# Editing a nanobody against a MoaD/ThiS family protein

The target is a MoaD/ThiS family protein from the TACK group.

Target sequence: MEGGGLRVKVVLASIYREAAGVKELDLNLPEGATLRDLLLKLAELYGGPFTRLMAEDGSISRDALLFVNGMSLRDASSKLKEGDFVFIASENVEAEASFIKNK

Starting nanobody, numbered sequentially along the chain: QVQLQESGGGLVQAGGSLRLSCTASGRTSRTTGMGWFRQAPGKEREFVATVEWSGGSTDYADSVKGRFTISRDNAKNTVYLQMNSLKPEDTAVYYCAAAIAFRGVPTPLYYYWGQGTQVTVSS

A model of the two together, with the target as the first chain:
Amino acid sequence: MEGGGLRVKVVLASIYREAAGVKELDLNLPEGATLRDLLLKLAELYGGPFTRLMAEDGSISRDALLFVNGMSLRDASSKLKEGDFVFIASENVEAEASFIKNK
Amino acid sequence: QVQLQESGGGLVQAGGSLRLSCTASGRTSRTTGMGWFRQAPGKEREFVATVEWSGGSTDYADSVKGRFTISRDNAKNTVYLQMNSLKPEDTAVYYCAAAIAFRGVPTPLYYYWGQGTQVTVSS
Repeated sequence: MEGGGLRVKVVLASIYREAAGVKELDLNLPEGATLRDLLLKLAELYGGPFTRLMAEDGSISRDALLFVNGMSLRDASSKLKEGDFVFIASENVEAEASFIKNK
Repeated sequence: QVQLQESGGGLVQAGGSLRLSCTASGRTSRTTGMGWFRQAPGKEREFVATVEWSGGSTDYADSVKGRFTISRDNAKNTVYLQMNSLKPEDTAVYYCAAAIAFRGVPTPLYYYWGQGTQVTVSS
């Protein structure tokens, strides 16, 4: 089992960063893992708002935005790949982006 | 706060060309660039091409390199996708997206999306 996994980098903002206590983490997941599997793992690790990220029907909560490699996703069925970058923030990330100074 | 409108889709025979346009309105100064994505029936949405406002840097999916060219007209808040040498496998709904930047995130975040325009390439 241990030799067939995939690794993803997760970056957190908003209430998710606060709940986890970290800005980012690396996670190992089984081969074939989906975004659903990732979200369940985060809920297991951190609880709180992570338990509300995915609705009962597998759709992503309207209060949250999830991006995989910069592309936003609205449901949890997508498969993850080795090296994927996942960003999780509240739906109002646009307002948070206005705090970033241009370089 | 940013609205995107695609145009230019349609039906074309293999080997033909189409040019897609996407015009952004609203608070466009907060965006860092725009790009095109596509989704064929039964497939996940995939990256096609992107261009940054600053510096004009472009990037393309391997499957379209040499055939597609993205360009911009900053005065019109518009990007274009010139699609040449079209193949049946290019058939998809093409979506325009606009990116924002977020501290600590190394990639553009495609936050704003258009409704899509259908491109059908017949053999």

All structures and binding outcomes described here come from computation, and none has been measured.

## Arg103Pro and Val105Ile

Arg103Pro and Val105Ile, both in the binder's CDR3 loop, are predicted to be helpful. Arg103 lies against target Ile100, whereas proline finds no lasting partner. Val105 touches target Phe85 and Phe87, and isoleucine keeps only Phe87.

The binder shifts: its Pro106 leaves target Phe85, its Glu44 forms a salt bridge with target Lys81, its Phe102 reaches target Ala89, and its Tyr110 adds a main-chain hydrogen bond to target Ser72. Proline may stiffen the loop in a useful shape, but the edits cannot be credited separately. Both enter the running best.

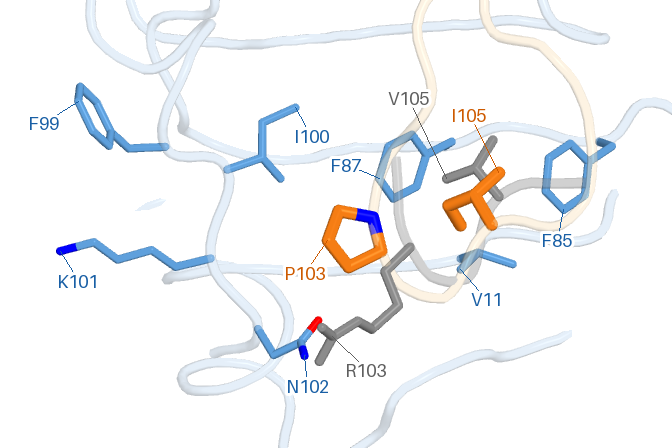
Val105Ile and Arg103Pro near target Phe85, Phe87 and Ile100, with old side chains gray, new ones orange and target residues blue. Only one of the repeated predictions is pictured each time, with dashes for its possible hydrogen bonds; some don't hold up in repeat predictions, and the text doesn't count them.

## Leu109Phe

The design with Leu109Phe in CDR3 is predicted to bind worse. Leucine rests on target Phe67 and Phe87. Phenylalanine keeps these and adds Gly70 and Phe85, but the pose moves, and binder Phe102 trades target Ala13 for Phe67. The larger ring probably displaces a neighbouring fit, so wider contact need not mean better recognition.

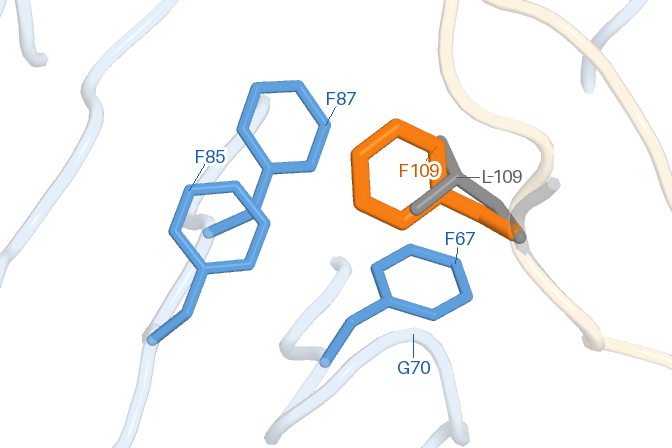
Leu109Phe with target Phe67, Gly70, Phe85 and Phe87.

## Arg30Tyr and Pro108Ser

Together, Arg30Tyr in CDR1 and Pro108Ser in CDR3 are predicted to be harmful. Arginine grazes the target around Glu96, while tyrosine makes no stable contact. Position 108 brushes target Gly70 with either residue. Binder Ile105 gains target Val11, and the Tyr110 backbone loses one hydrogen bond to target Ser72. Removing a positive charge near a glutamate or loosening the loop could each account for the decline.

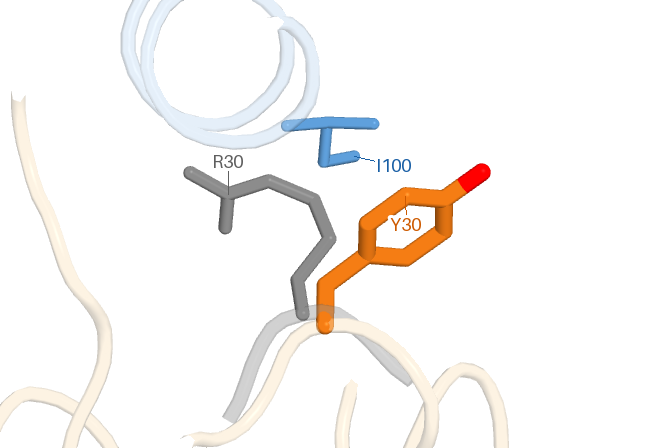
Arg30Tyr near target Ile100, with the old binder laid onto the new pose.

## Tyr111Lys

Tyr111Lys, in CDR3, is predicted to improve binding. Tyrosine covers target Leu65, Phe67 and Val93. Lysine gives up Val93, retains the other two and forms a salt bridge with target Glu91. Its hydrocarbon stem can lie on a nonpolar surface while its charged tip meets the acid at the edge.

That combination seems to outweigh the hydrogen bonds to target Ser72 that binder Tyr110 and Trp113 lose as the pose adjusts; the Tyr110 bond to the Ser72 main chain survives. This design becomes the running best.

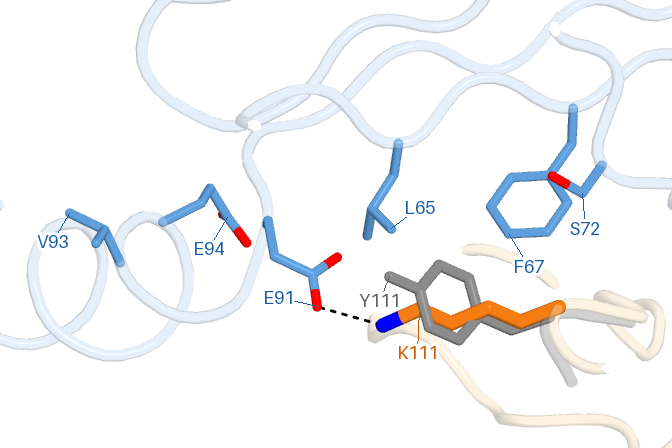
Tyr111Lys beside target Leu65, Phe67, Glu91 and Val93.

## Ile105Val and Lys111Arg

The pair Ile105Val and Lys111Arg is predicted to be harmless, with no real gain. Valine touches target Phe85 as well as Phe87. Arginine stays on target Leu65 and Phe67 but lacks the Glu91 salt bridge.

In the shifted pose, binder Phe102 leaves target Leu65 and Ala89, and Tyr110 loses its main-chain bond to target Ser72. Meanwhile binder Arg30 and Ile100 meet target Glu94, and binder Arg45 meets target Met71. Gains and losses appear to balance, and the running best keeps Ile105 and Lys111.

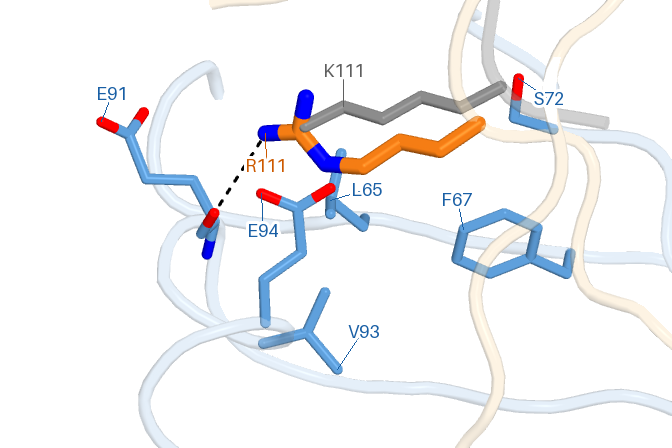
Lys111Arg with target Leu65, Phe67, Glu91 and Glu94.

## Phe102Tyr and Leu109Ala

With Phe102Tyr and Leu109Ala, both in CDR3, the nanobody is predicted to bind worse. Phe102 sits among target Ala13, Leu65, Phe87 and Ala89. Tyrosine loses Phe87, reaches Ser90 and Glu96, and hydrogen-bonds to the Ser90 backbone. Alanine at 109 holds target Phe67 but also loses Phe87. The new polar bond apparently cannot repay the withdrawal from that aromatic ring, although either edit could carry the cost.

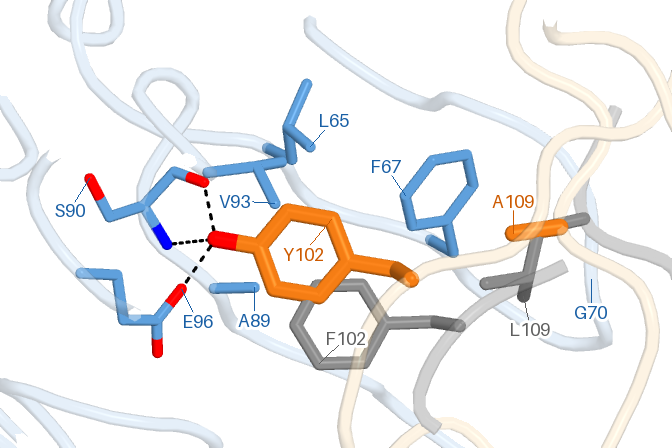
Phe102Tyr and Leu109Ala among target Leu65, Phe67, Ala89, Ser90 and Glu96.

## Phe102Ala and Pro108Ala

Phe102Ala with Pro108Ala is predicted to be very harmful. Alanine at 102 reaches only target Phe87, abandoning Ala13, Leu65 and Ala89, while position 108 still just skims target Gly70. As the binder moves, its Ile105 picks up target Val11 and its Tyr110 loses the main-chain bond to target Ser72. A methyl group cannot fill the space of a ring, which is the likelier cause, though the lost proline may contribute.

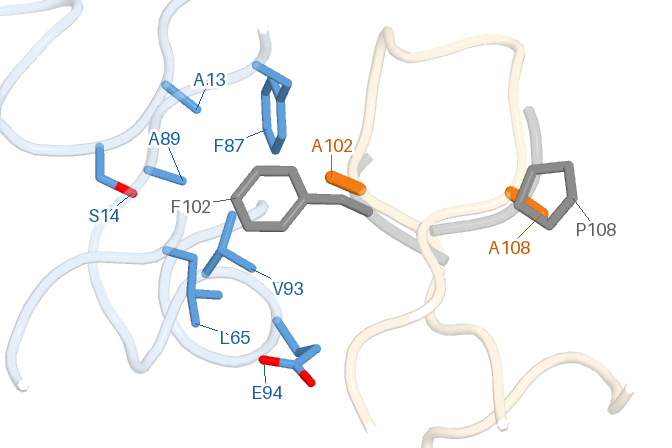
Phe102Ala and Pro108Ala with target Ala13, Leu65, Phe87 and Ala89.

## Phe102Pro and Leu109Ser

Predicted binding is far worse after Phe102Pro and Leu109Ser. The original side chains together cover target Ala13, Leu65, Phe67, Phe87 and Ala89. The edited binder has no reliable placement, so its contacts cannot be described. A short, constrained proline and a small, polar serine are plausibly poor substitutes on this nonpolar face.

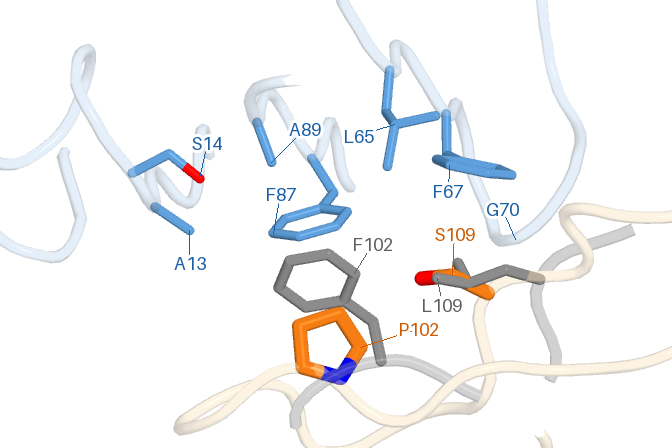
Phe102Pro and Leu109Ser with target Ala13, Leu65, Phe67, Phe87 and Ala89.

## Leu109Asp and Tyr110Asn

The CDR3 edits Leu109Asp and Tyr110Asn are predicted to do severe harm. In the running best, Leu109 lies on target Phe67 and Phe87, and Tyr110 pairs its main chain with those of target Gly70 and Ser72. No convincing complex emerges for the variant. Asparagine could in principle make the same backbone bonds, so suspicion falls more on placing a charge against aromatic rings, but this pair cannot settle the matter.

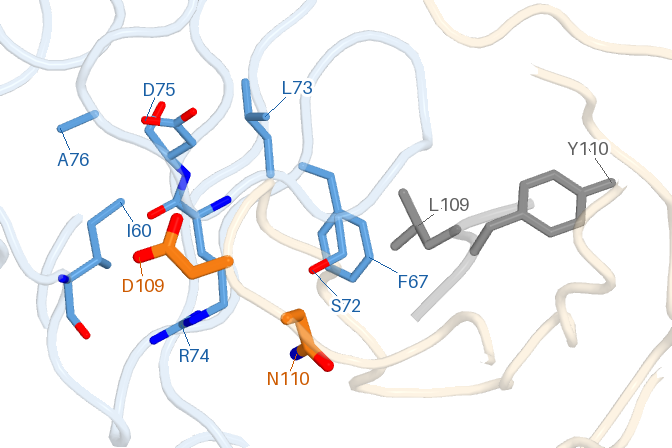
Tyr110Asn and Leu109Asp near target Phe67 and Ser72, with the variant laid onto the earlier design's pose.

## Pro106Thr and Thr107Trp

The design carrying Pro106Thr and Thr107Trp in CDR3 is predicted to bind better. Neither original residue holds a consistent contact, and Thr106 makes none either. Trp107, however, settles on target Phe85 as the pose shifts.

The broad indole ring extends nonpolar coverage to a residue that binder positions 105 and 106 touched in the starting design. This is the visible gain, though replacing proline may also help the loop present the ring. Both edits join the running best.

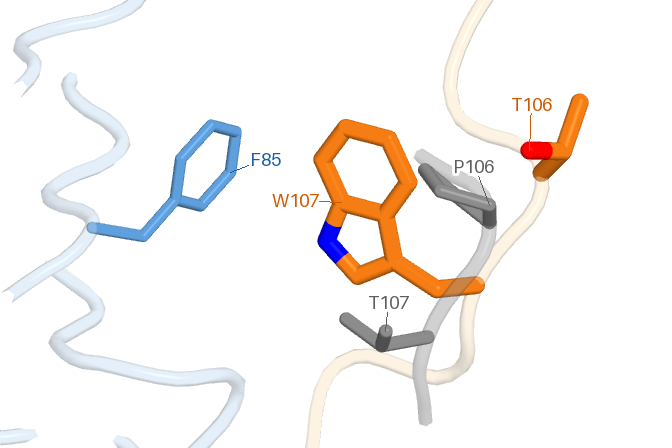
Thr107Trp and Pro106Thr beside target Phe85.

## Arg30Lys and Ile105Leu

Arg30Lys and Ile105Leu together are predicted to be strongly harmful. Lysine loses the faint contact of arginine with target Glu96, leucine touches target Phe87 just as isoleucine does, and the pose changes. Both edits preserve general chemical character, and these small contact differences do not explain so large a drop.

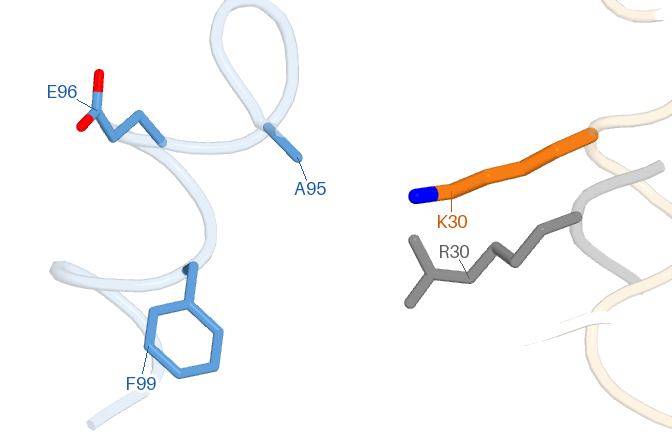
Arg30Lys near target Ala95, Glu96 and Phe99.

## Phe102Leu and Pro103Val

Combining Phe102Leu with Pro103Val gives a design predicted to bind much worse. Leucine keeps target Phe87 and meets Glu96, but loses Ala13, Leu65 and Ala89. Valine touches target Glu96 and Phe99, where proline had no regular partner. In this altered pose, the new contacts seem a poor exchange for the flat ring and perhaps for the rigidity of proline.

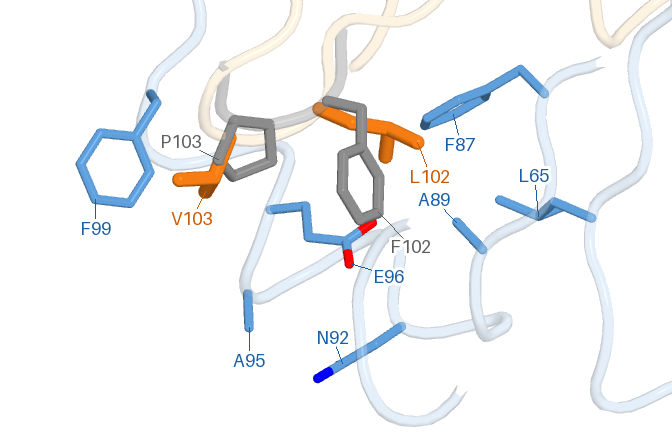
Phe102Leu and Pro103Val among target Leu65, Phe87, Ala89, Glu96 and Phe99.

## Ser29Leu and Ile105Leu

Ser29Leu in CDR1, paired with Ile105Leu, is predicted to be harmful. Position 29 has no persistent target contact before or after, and position 105 remains on target Phe87, so the contacts offer no explanation. Both designs containing Leu105 fall behind. This hints that branching close to the backbone, as in isoleucine and valine, suits the position, although the leucine edit is never made alone.

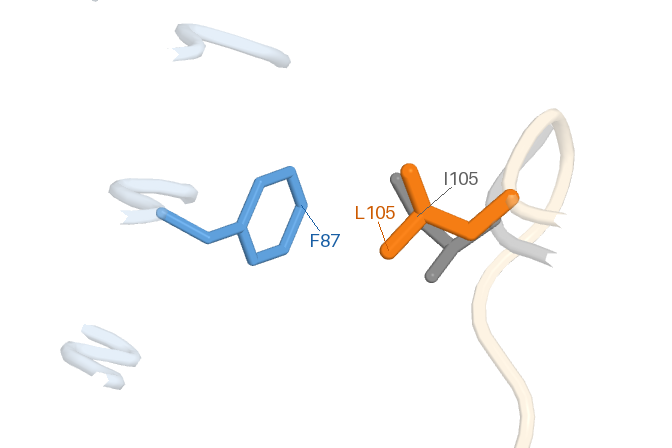
Ile105Leu beside target Phe87.

## Thr28Ala

On its own, Thr28Ala in CDR1 is predicted to be harmless and leaves binding about the same. Threonine only brushes target Lys101, and alanine has no lasting contact. Such a glancing touch probably contributes little. The running best retains threonine.

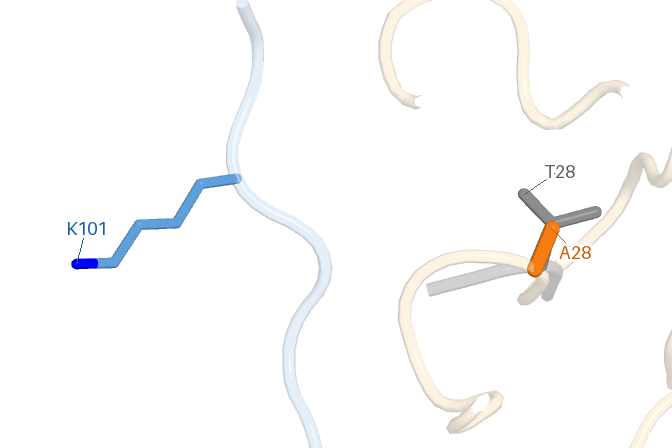
Thr28Ala near target Lys101.

## Arg27Asn and Phe102Leu

A large loss of binding is predicted for Arg27Asn in CDR1 with Phe102Leu. Arg27 forms a salt bridge with target Glu96, which the shorter, neutral asparagine does not replace. The pose shifts, and Leu102 retains only target Phe87, again losing Ala13, Leu65 and Ala89. The repeated pattern suggests that being hydrophobic is not enough at 102, though the broken salt bridge may share the blame.

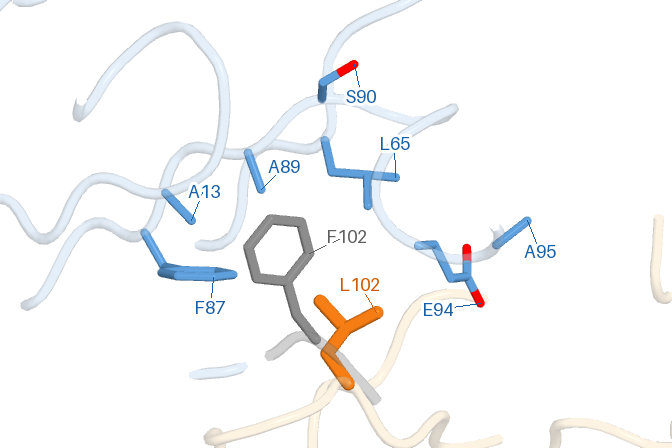
Phe102Leu with target Ala13, Leu65, Phe87 and Ala89.

## Tyr110Ser and Lys111Ser

The nanobody with Tyr110Ser and Lys111Ser is predicted to bind far worse. Tyr110 supplies backbone bonds to target Gly70 and Ser72, while Lys111 spans target Leu65 and Phe67 and pairs with Glu91. With two serines, the binding position becomes too uncertain to interpret. Serine lacks the reach and charge of lysine, and removing tyrosine might also unsettle the backbone pairing.

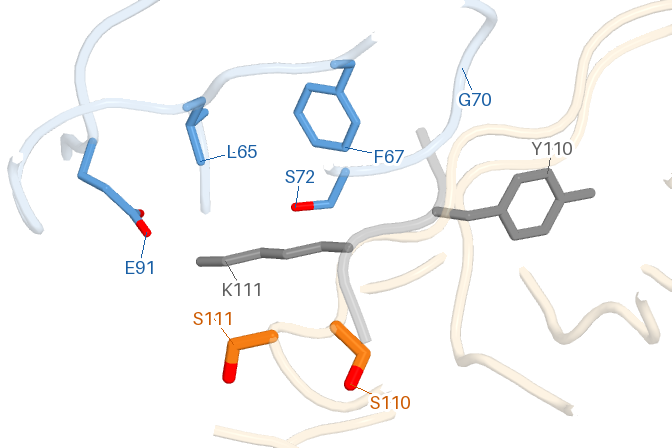
Lys111Ser and Tyr110Ser near target Leu65, Phe67, Gly70, Ser72 and Glu91, with the variant laid onto the earlier design's pose.

## Leu109Asp

Leu109Asp alone is predicted to be very harmful. Leucine covers target Phe67 and Phe87, whereas the aspartate variant finds no dependable pose. Burying a carboxylate against these rings would strip away its water without supplying a polar partner. This edit could therefore suffice to explain the earlier result with Tyr110Asn, whose own effect remains unknown.

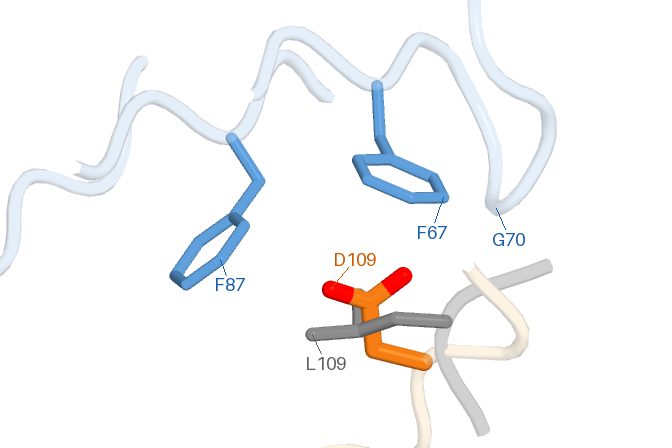
Leu109Asp with target Phe67, Gly70 and Phe87.

## Thr32Leu and Lys111Met

Thr32Leu in CDR1 and Lys111Met are jointly predicted to be harmful. Neither residue at 32 engages the target steadily. Methionine preserves the packing on target Leu65 and Phe67 but cannot form the Glu91 salt bridge. Binder Tyr110 and Trp113 regain hydrogen bonds to target Ser72 in the shifted pose, without rescuing the design. This supports a role for positive charge at 111, although Leu32 could act indirectly.

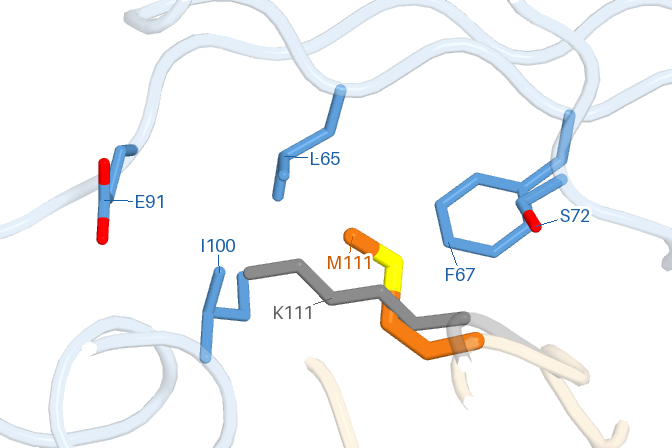
Lys111Met beside target Leu65, Phe67, Ser72 and Glu91.

## Thr31Ile and Trp107Thr

With Thr31Ile in CDR1 and Trp107Thr, the design is predicted to bind much worse. Position 31 lacks a stable contact in either form. The pose moves, and threonine at 107 only grazes target Phe85, on which tryptophan rests. Because Thr106 is still present, the result points to tryptophan as the source of the earlier gain, provided Ile31 is not itself disruptive.

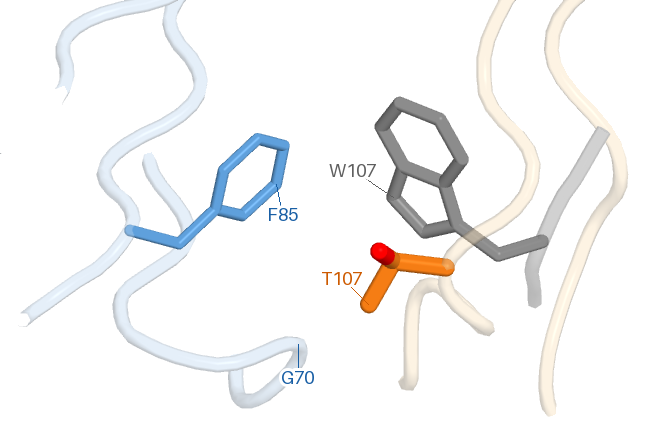
Trp107Thr near target Gly70 and Phe85.

## The resulting design

The best design overall carries Arg103Pro, Val105Ile, Pro106Thr, Thr107Trp and Tyr111Lys, all in CDR3. It is predicted to bind far better than the starting nanobody, with moderate confidence in the modelled interface.

Final sequence: QVQLQESGGGLVQAGGSLRLSCTASGRTSRTTGMGWFRQAPGKEREFVATVEWSGGSTDYADSVKGRFTISRDNAKNTVYLQMNSLKPEDTAVYYCAAAIAFPGITWPLYKYWGQGTQVTVSS

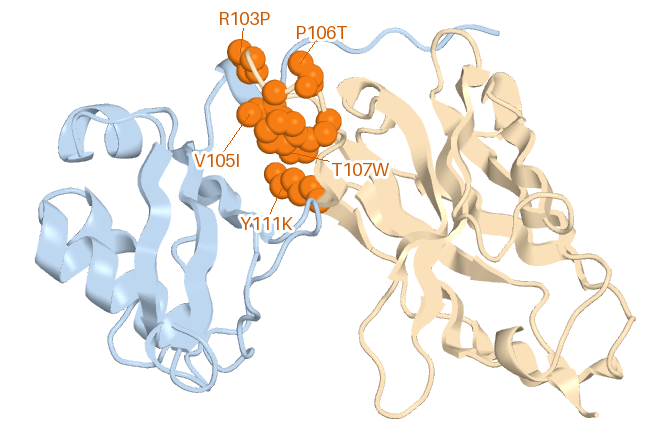
The whole final complex, with the target pale blue, the binder pale orange and side chains that differ from the start shown as orange spheres.

## What the target wants from a binder

The predictions favor a CDR3 that covers the target's nonpolar strands with closely fitted side chains. Binder position 102 does best with phenylalanine, spanning target Ala13, Leu65, Phe87 and Ala89. Position 109 suits leucine on target Phe67 and Phe87, position 107 suits tryptophan on target Phe85, and position 105 takes isoleucine, or perhaps valine, on target Phe87. Proline at 103 may support the loop's shape.

Around this core, the modelled complex pairs the backbone of binder Tyr110 with target Gly70 and Ser72. Position 111 favors a long, positive side chain, with lysine crossing target Leu65 and Phe67 to reach Glu91. Binder Arg27 pairs with target Glu96, Trp53 in CDR2 rests on target Lys101, and framework Phe37 and Trp113 meet target Met71.

The predictions argue most directly against aspartate or phenylalanine at 109. From combined edits, they also discourage replacing Phe102, using leucine at 105, shrinking 107 or 109, and removing the charge at 111. Added contacts appear useful chiefly when they leave the existing nonpolar fit intact.